Biochemist: This site on ribonuclease 1 from Panax ginseng mixes small alanines and larger hydrophobic side chains with lysines and glutamates. How does a 68-residue minibinder cover the greasy parts while accommodating the charges?

The target is: GVQKTEVEATSTVPAQKLYAGLLLDIDDILPKAFPQAIKSSEIIEGDGGVGTVKLVTLGEASQFNTMKQRIDAIDKDALTYTYSIIGGDILLDIIESIVNHFTIVPTPDGGSIVKNTTIYNTIGDAVIPEENIKDATEKAGLIFKAVEAYLLAN

The starting binder is: SSEKLLEGKNYTERELIEMIKNKKAILDALRELKRTEGPKNEKIISMLIEWTKEFIEALERELRRVRQ

This is the structural model for those sequences.
Amino acid sequence: GVQKTEVEATSTVPAQKLYAGLLLDIDDILPKAFPQAIKSSEIIEGDGGVGTVKLVTLGEASQFNTMKQRIDAIDKDALTYTYSIIGGDILLDIIESIVNHFTIVPTPDGGSIVKNTTIYNTIGDAVIPEENIKDATEKAGLIFKAVEAYLLAN
Amino acid sequence: SSEKLLEGKNYTERELIEMIKNKKAILDALRELKRTEGPKNEKIISMLIEWTKEFIEALERELRRVRQ
């Protein structure tokens, strides 16, 4: 089945800087901004562009150990980015894939709006408990605020 | 815990000084975000402030150890 979330957040960080830091350069930035979230990220297929597959080892802030991510789409002009989680214990044995789509929109005051659509594709008729979706949404918020603070300081 | 993040890592005195400087700047940014966002995201920002403070303390202890 399919379960979907949509979240939106605002930032004083300019849209281009937020797009680069949160999406393009996240492997360099996240360990610096929030080392408790991630131990390592390793490219296991591809060159860092569309089609790249990464094996991410999660940190102590996560109850999960690993995730495998694939970069699905990058549009630097539209400031959009799509990646999927396609492996790891984060899938709870009931999730086939999790698709994350981001759009970053500049605001007139020089800041930005981040829009994130997450699509959970479950195996068969499996239903992800609401608590797990809420926890995942909260952790995404933590990562966003940590990266935002890093970018404001750098 | 913040000390575990430093285990197995061999940071130089210069690296530790630079890490502490950067983490203090991040802490200032988090405090400003907490002030300007009010009750929105207060829990999340407060958690990040606390973790950042703990990591700074761990870095400062490691810096003292390396200087000895």

Structural biologist: All the structures and outcomes here are computed, not measured. Each round alters the working design, meaning the best so far.

Biochemist: What happens with L33H and E37W?

Structural biologist: In binder helix 2, L33 rests against the target's E148, A149 and L152, while E37 forms a salt bridge with target K145, close to E148. Predicted binding becomes far weaker, with no reliable placement of the binder. Losing both a hydrophobic contact and a charge pair may be responsible.

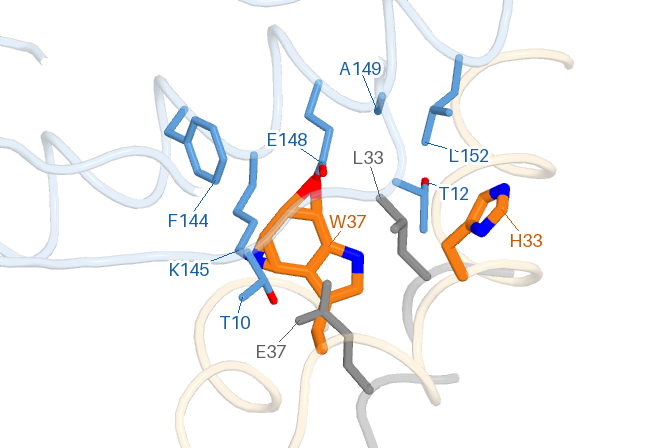
L33H and E37W near target K145, E148, A149 and L152, with old side chains gray, new ones orange and target residues blue. The close-ups each come from a single predicted structure, whose polar contacts are dashed; the text follows the consensus of the predictions, so the two can differ.

Biochemist: And I26Y with A29F?

Structural biologist: Also in helix 2, I26 touches target Y150, and A29 meets target A149. Again predicted binding is much weaker, and no convincing complex emerges. Two aromatic rings probably overcrowd this face.

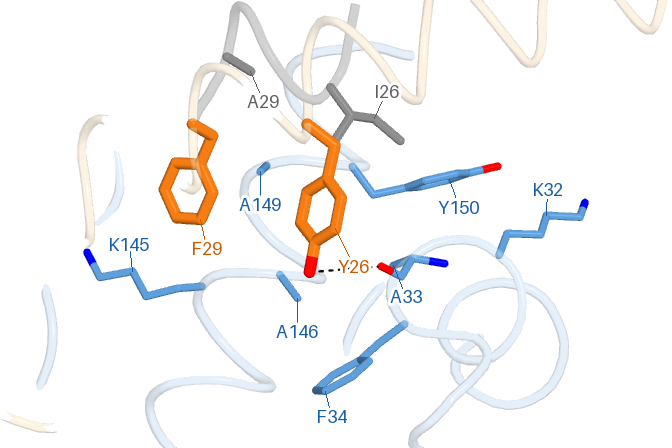
I26Y and A29F beside target F34, A149 and Y150.

Biochemist: What about S1P and F55Y?

Structural biologist: The binder's terminal S1 makes a backbone hydrogen bond with target E60, and F55 in helix 3 grazes target P35. This pair gives far stronger predicted binding and enters the working design. P1 has no lasting contact, but Y55 settles against target P35. Binder W51 trades target F34 for L142 and a backbone hydrogen bond with Q36. Better seating of helix 3 may explain the gain, though this round cannot separate the changes.

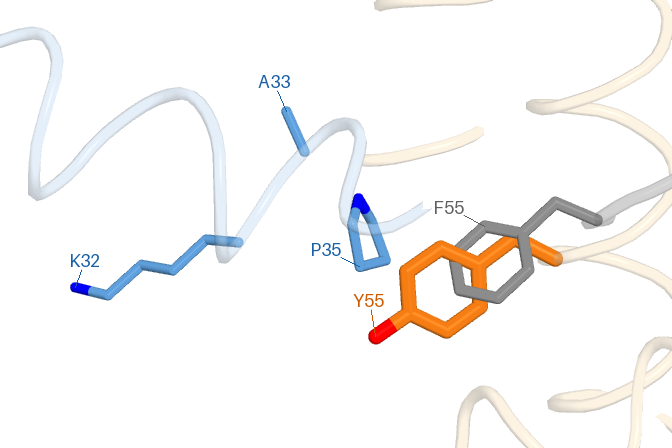
F55Y with target K32, A33 and P35.

Biochemist: How does E54S fare?

Structural biologist: E54, in helix 3, only brushes target Q36. Predicted binding is far weaker with serine, and the binder's position becomes uncertain. So light a contact doesn't explain that; serine's poor helix-forming tendency might.

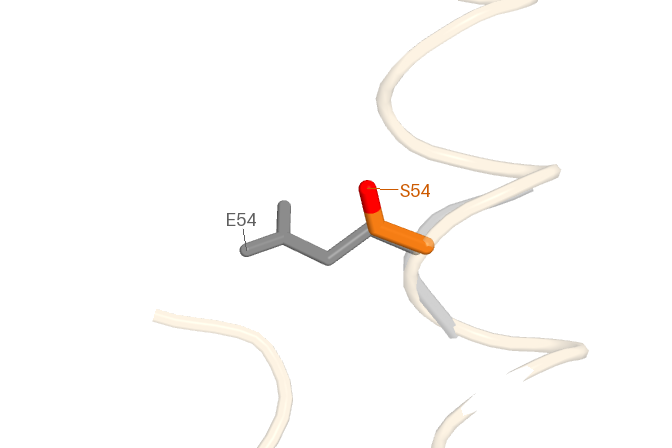
E54S, with the old binder laid onto the new pose.

Biochemist: And E7S?

Structural biologist: E7 sits in a binder loop with no regular target partner. Predicted binding is essentially unchanged, so E7 stays. Serine finds no partner either, suggesting a peripheral position.

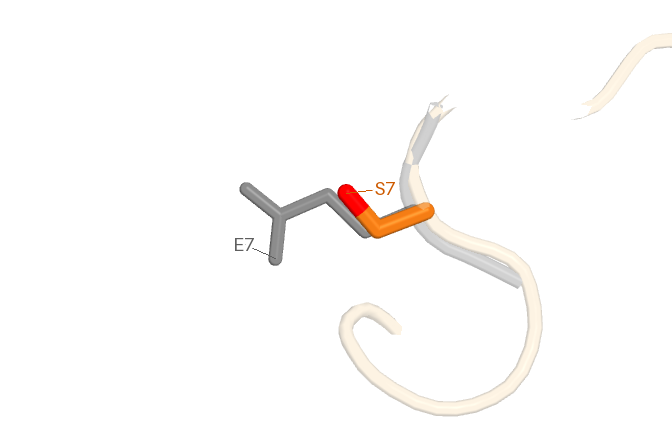
A close-up of E7S.

Biochemist: What do N22Q and K43R do?

Structural biologist: Neither N22 in helix 2 nor K43 in helix 3 consistently touches the target. Predicted binding is slightly stronger, and both changes are kept. R43 forms a salt bridge with target E138, Q22 stays free, and binder L30 gains contact with target F34. Arginine's reach may help, but its contribution isn't isolated.

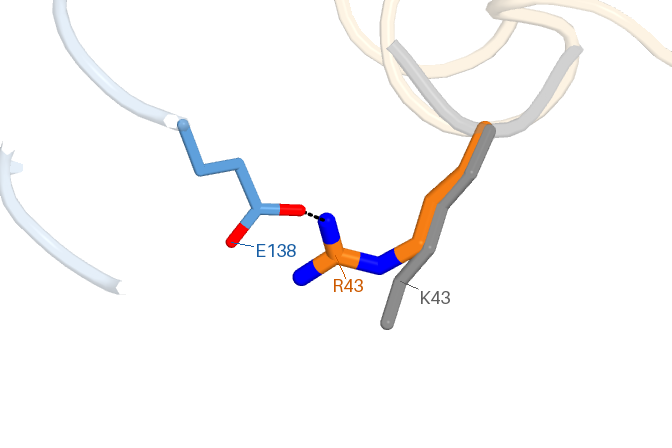
K43R with target E138.

Biochemist: What about the reversal P1S?

Structural biologist: P1 holds no steady contact. Restoring serine leaves predicted binding about level, so proline remains. The backbone hydrogen bond with target E60 returns, apparently worth little, which points to F55Y as the source of the earlier gain.

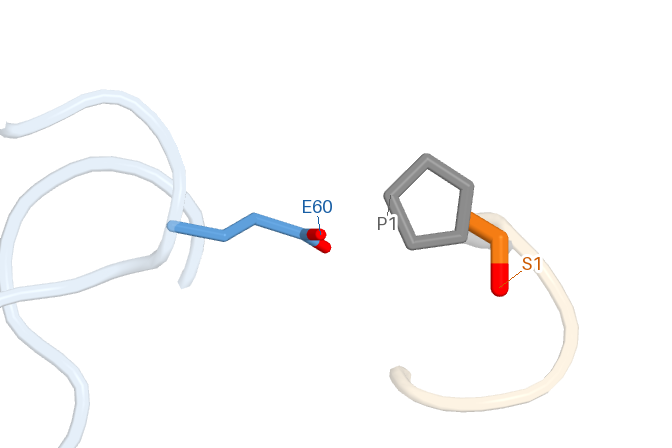
P1S with target E60.

Biochemist: And L5F?

Structural biologist: L5, in helix 1, lies against target P35 and Q36. Predicted binding hardly moves, and leucine stays. Phenylalanine covers the same residues, so its extra bulk seems unnecessary.

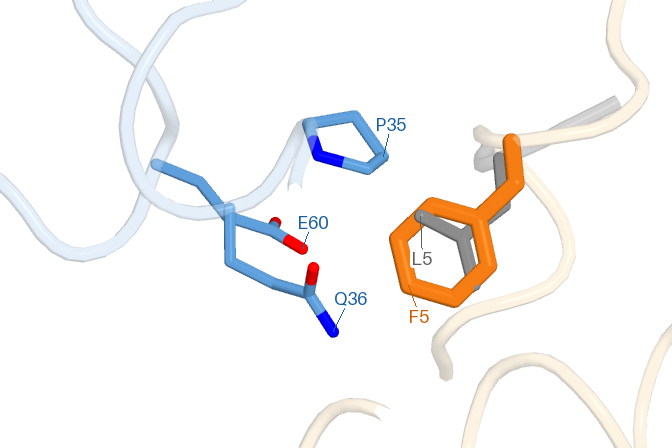
L5F near target P35, Q36 and E60.

Biochemist: What comes of K23Q?

Structural biologist: K23, in helix 2, hydrogen-bonds to the backbone of target K32. Glutamine makes predicted binding stronger and joins the working design. It bonds to the backbone of target A33 instead. The benefit may come from removing a positive charge beside the target's lysine.

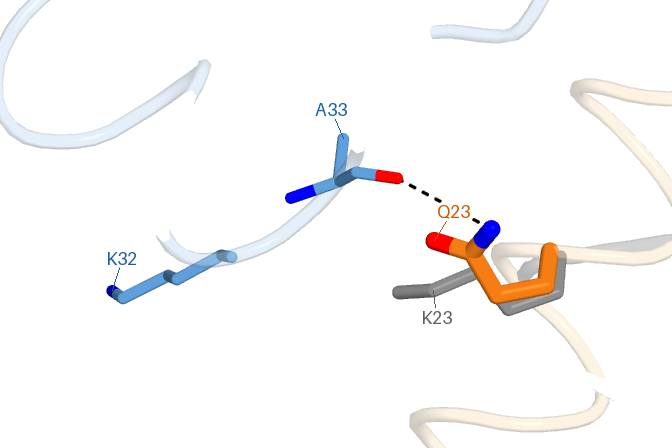
K23Q with target K32 and A33.

Biochemist: How about A29V?

Structural biologist: Binder A29 sits against target A149. There is no appreciable shift in predicted binding, so alanine stays. Valine also reaches target L152 and A153, but binder I26 and L30 lose target F34, so gains and losses may cancel.

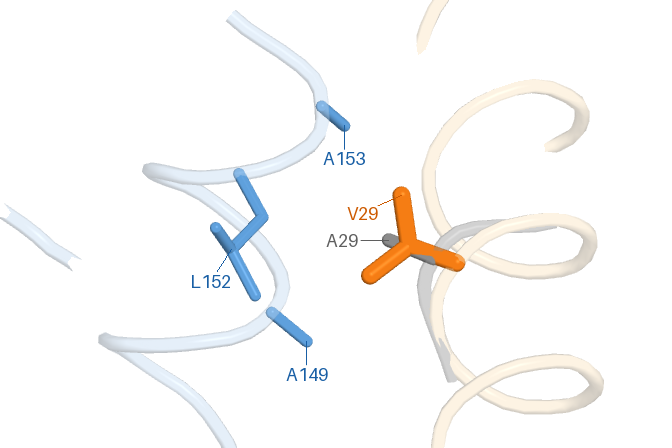
A29V with target A149, L152 and A153.

Biochemist: And E37T together with E54M?

Structural biologist: Binder E37 pairs with target K145 near the like-charged E148, and binder E54 now hydrogen-bonds to target Q36. Predicted binding is about the same, and neither change is kept. T37 loses contact, while M54 just skims Q36. Neither charge appears essential, and methionine, unlike serine, suits a helix.

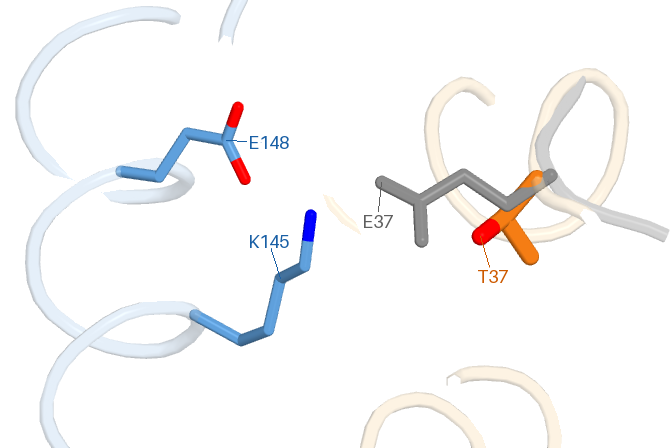
E37T near target K145 and E148.

Biochemist: What about L30Y and N41E?

Structural biologist: L30, in helix 2, touches target F34 and A149; N41, in the following loop, leans on target K145. Predicted binding is weaker, so both are dropped. Y30 contacts target A146 and A149 but loses F34, as does binder I26, and E41 scarcely reaches K145. Tyrosine may fit this hydrophobic patch poorly, though either change could be responsible.

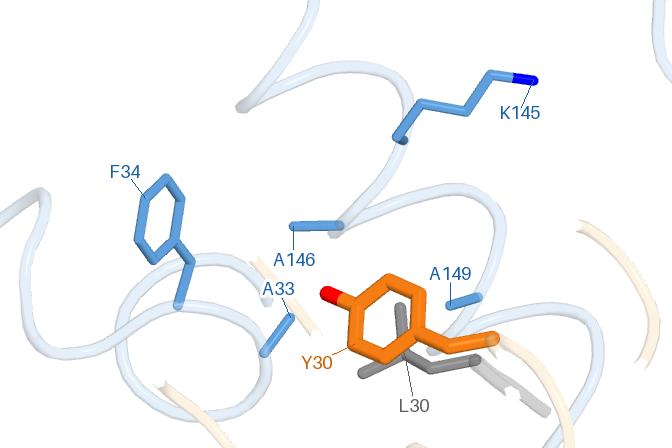
L30Y among target F34, K145, A146 and A149.

Biochemist: And W51Y?

Structural biologist: W51, in helix 3, touches target Q36, A37, A61 and L142, with a backbone hydrogen bond to Q36. Predicted binding holds roughly steady, and tryptophan stays. Tyrosine keeps that bond and contacts target F34, Q36 and A61, so either ring seems to serve.

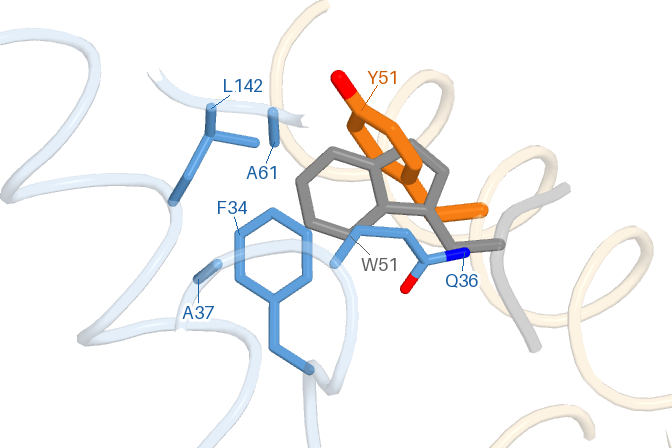
W51Y with target F34, Q36, A37, A61 and L142.

Biochemist: What does Q23N do?

Structural biologist: Binder Q23 bonds to the backbone of target A33. Shortening it leaves predicted binding much the same, and glutamine is retained. N23 only grazes target K32 and A33, which suggests that losing the lysine matters more than making that bond.

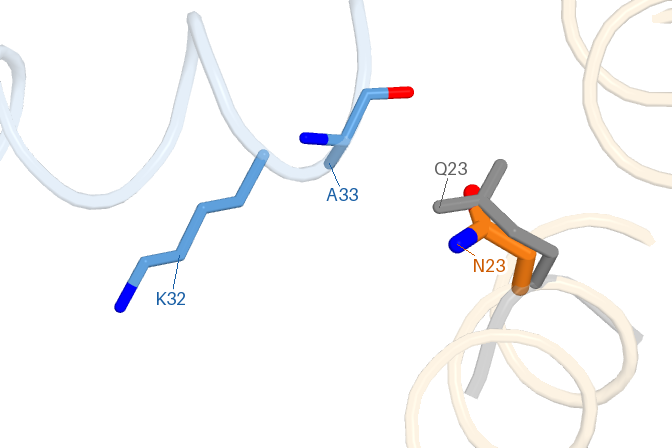
Q23N with target K32 and A33.

Biochemist: And A29F with Y55D?

Structural biologist: Binder A29 meets target A149, while Y55 rests on target P35 and now hydrogen-bonds to the backbone of K32. The result is far weaker predicted binding, without a dependable bound arrangement. Phenylalanine may crowd the interface, and aspartate removes the ring covering P35, but their effects can't be separated.

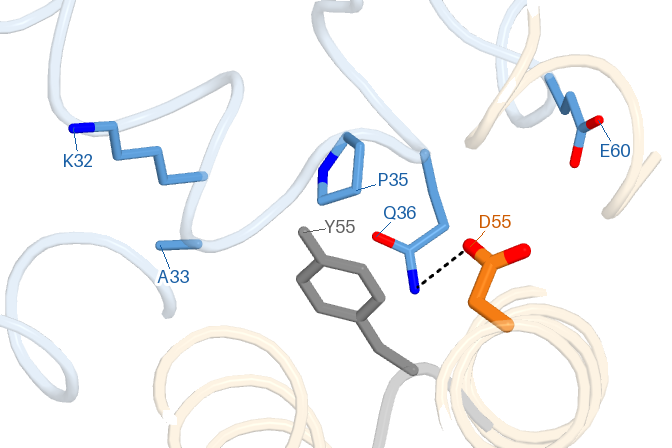
Y55D near target K32, P35 and Q36.

Biochemist: Which design comes out best overall?

Structural biologist: The one carrying S1P, N22Q, K23Q, K43R and F55Y. Its predicted binding is far stronger than the starting binder's, and its interface is confidently modelled. In that model, binder Q22 hydrogen-bonds to target N154, while the R43 salt bridge is absent.

Its sequence is: PSEKLLEGKNYTERELIEMIKQQKAILDALRELKRTEGPKNERIISMLIEWTKEYIEALERELRRVRQ

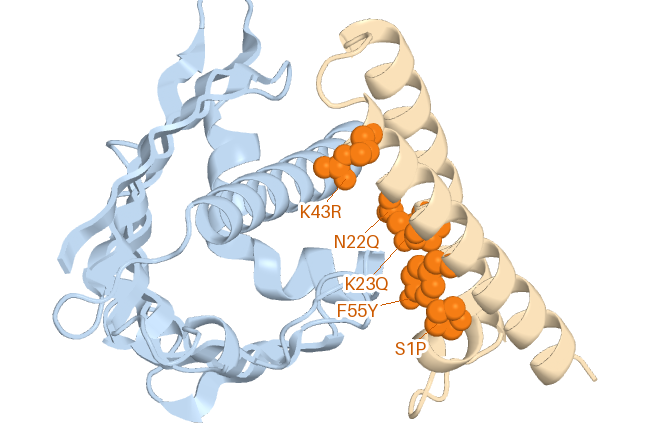
The whole final complex, with the target pale blue, the binder pale orange and side chains that differ from the start as orange spheres.

Biochemist: So what does this target want from a binder?

Structural biologist: The predictions favor an aliphatic face, with binder I26, L30, L33, I44 and L48 covering the target patch around F34, L142, A149 and Y150. Beside it, they favor aromatics against the target's P35 and Q36 loop: tyrosine at binder position 55, and tryptophan or tyrosine at 51. Elsewhere on the binder, they prefer a neutral amide at 23, alanine or valine at 29, and a helix-friendly residue at 54. Extra contacts near the N-terminus add little. They argue against serine at 54 and, less certainly because those changes come in pairs, against large rings at 26, 29 or 30, histidine at 33 and aspartate at 55.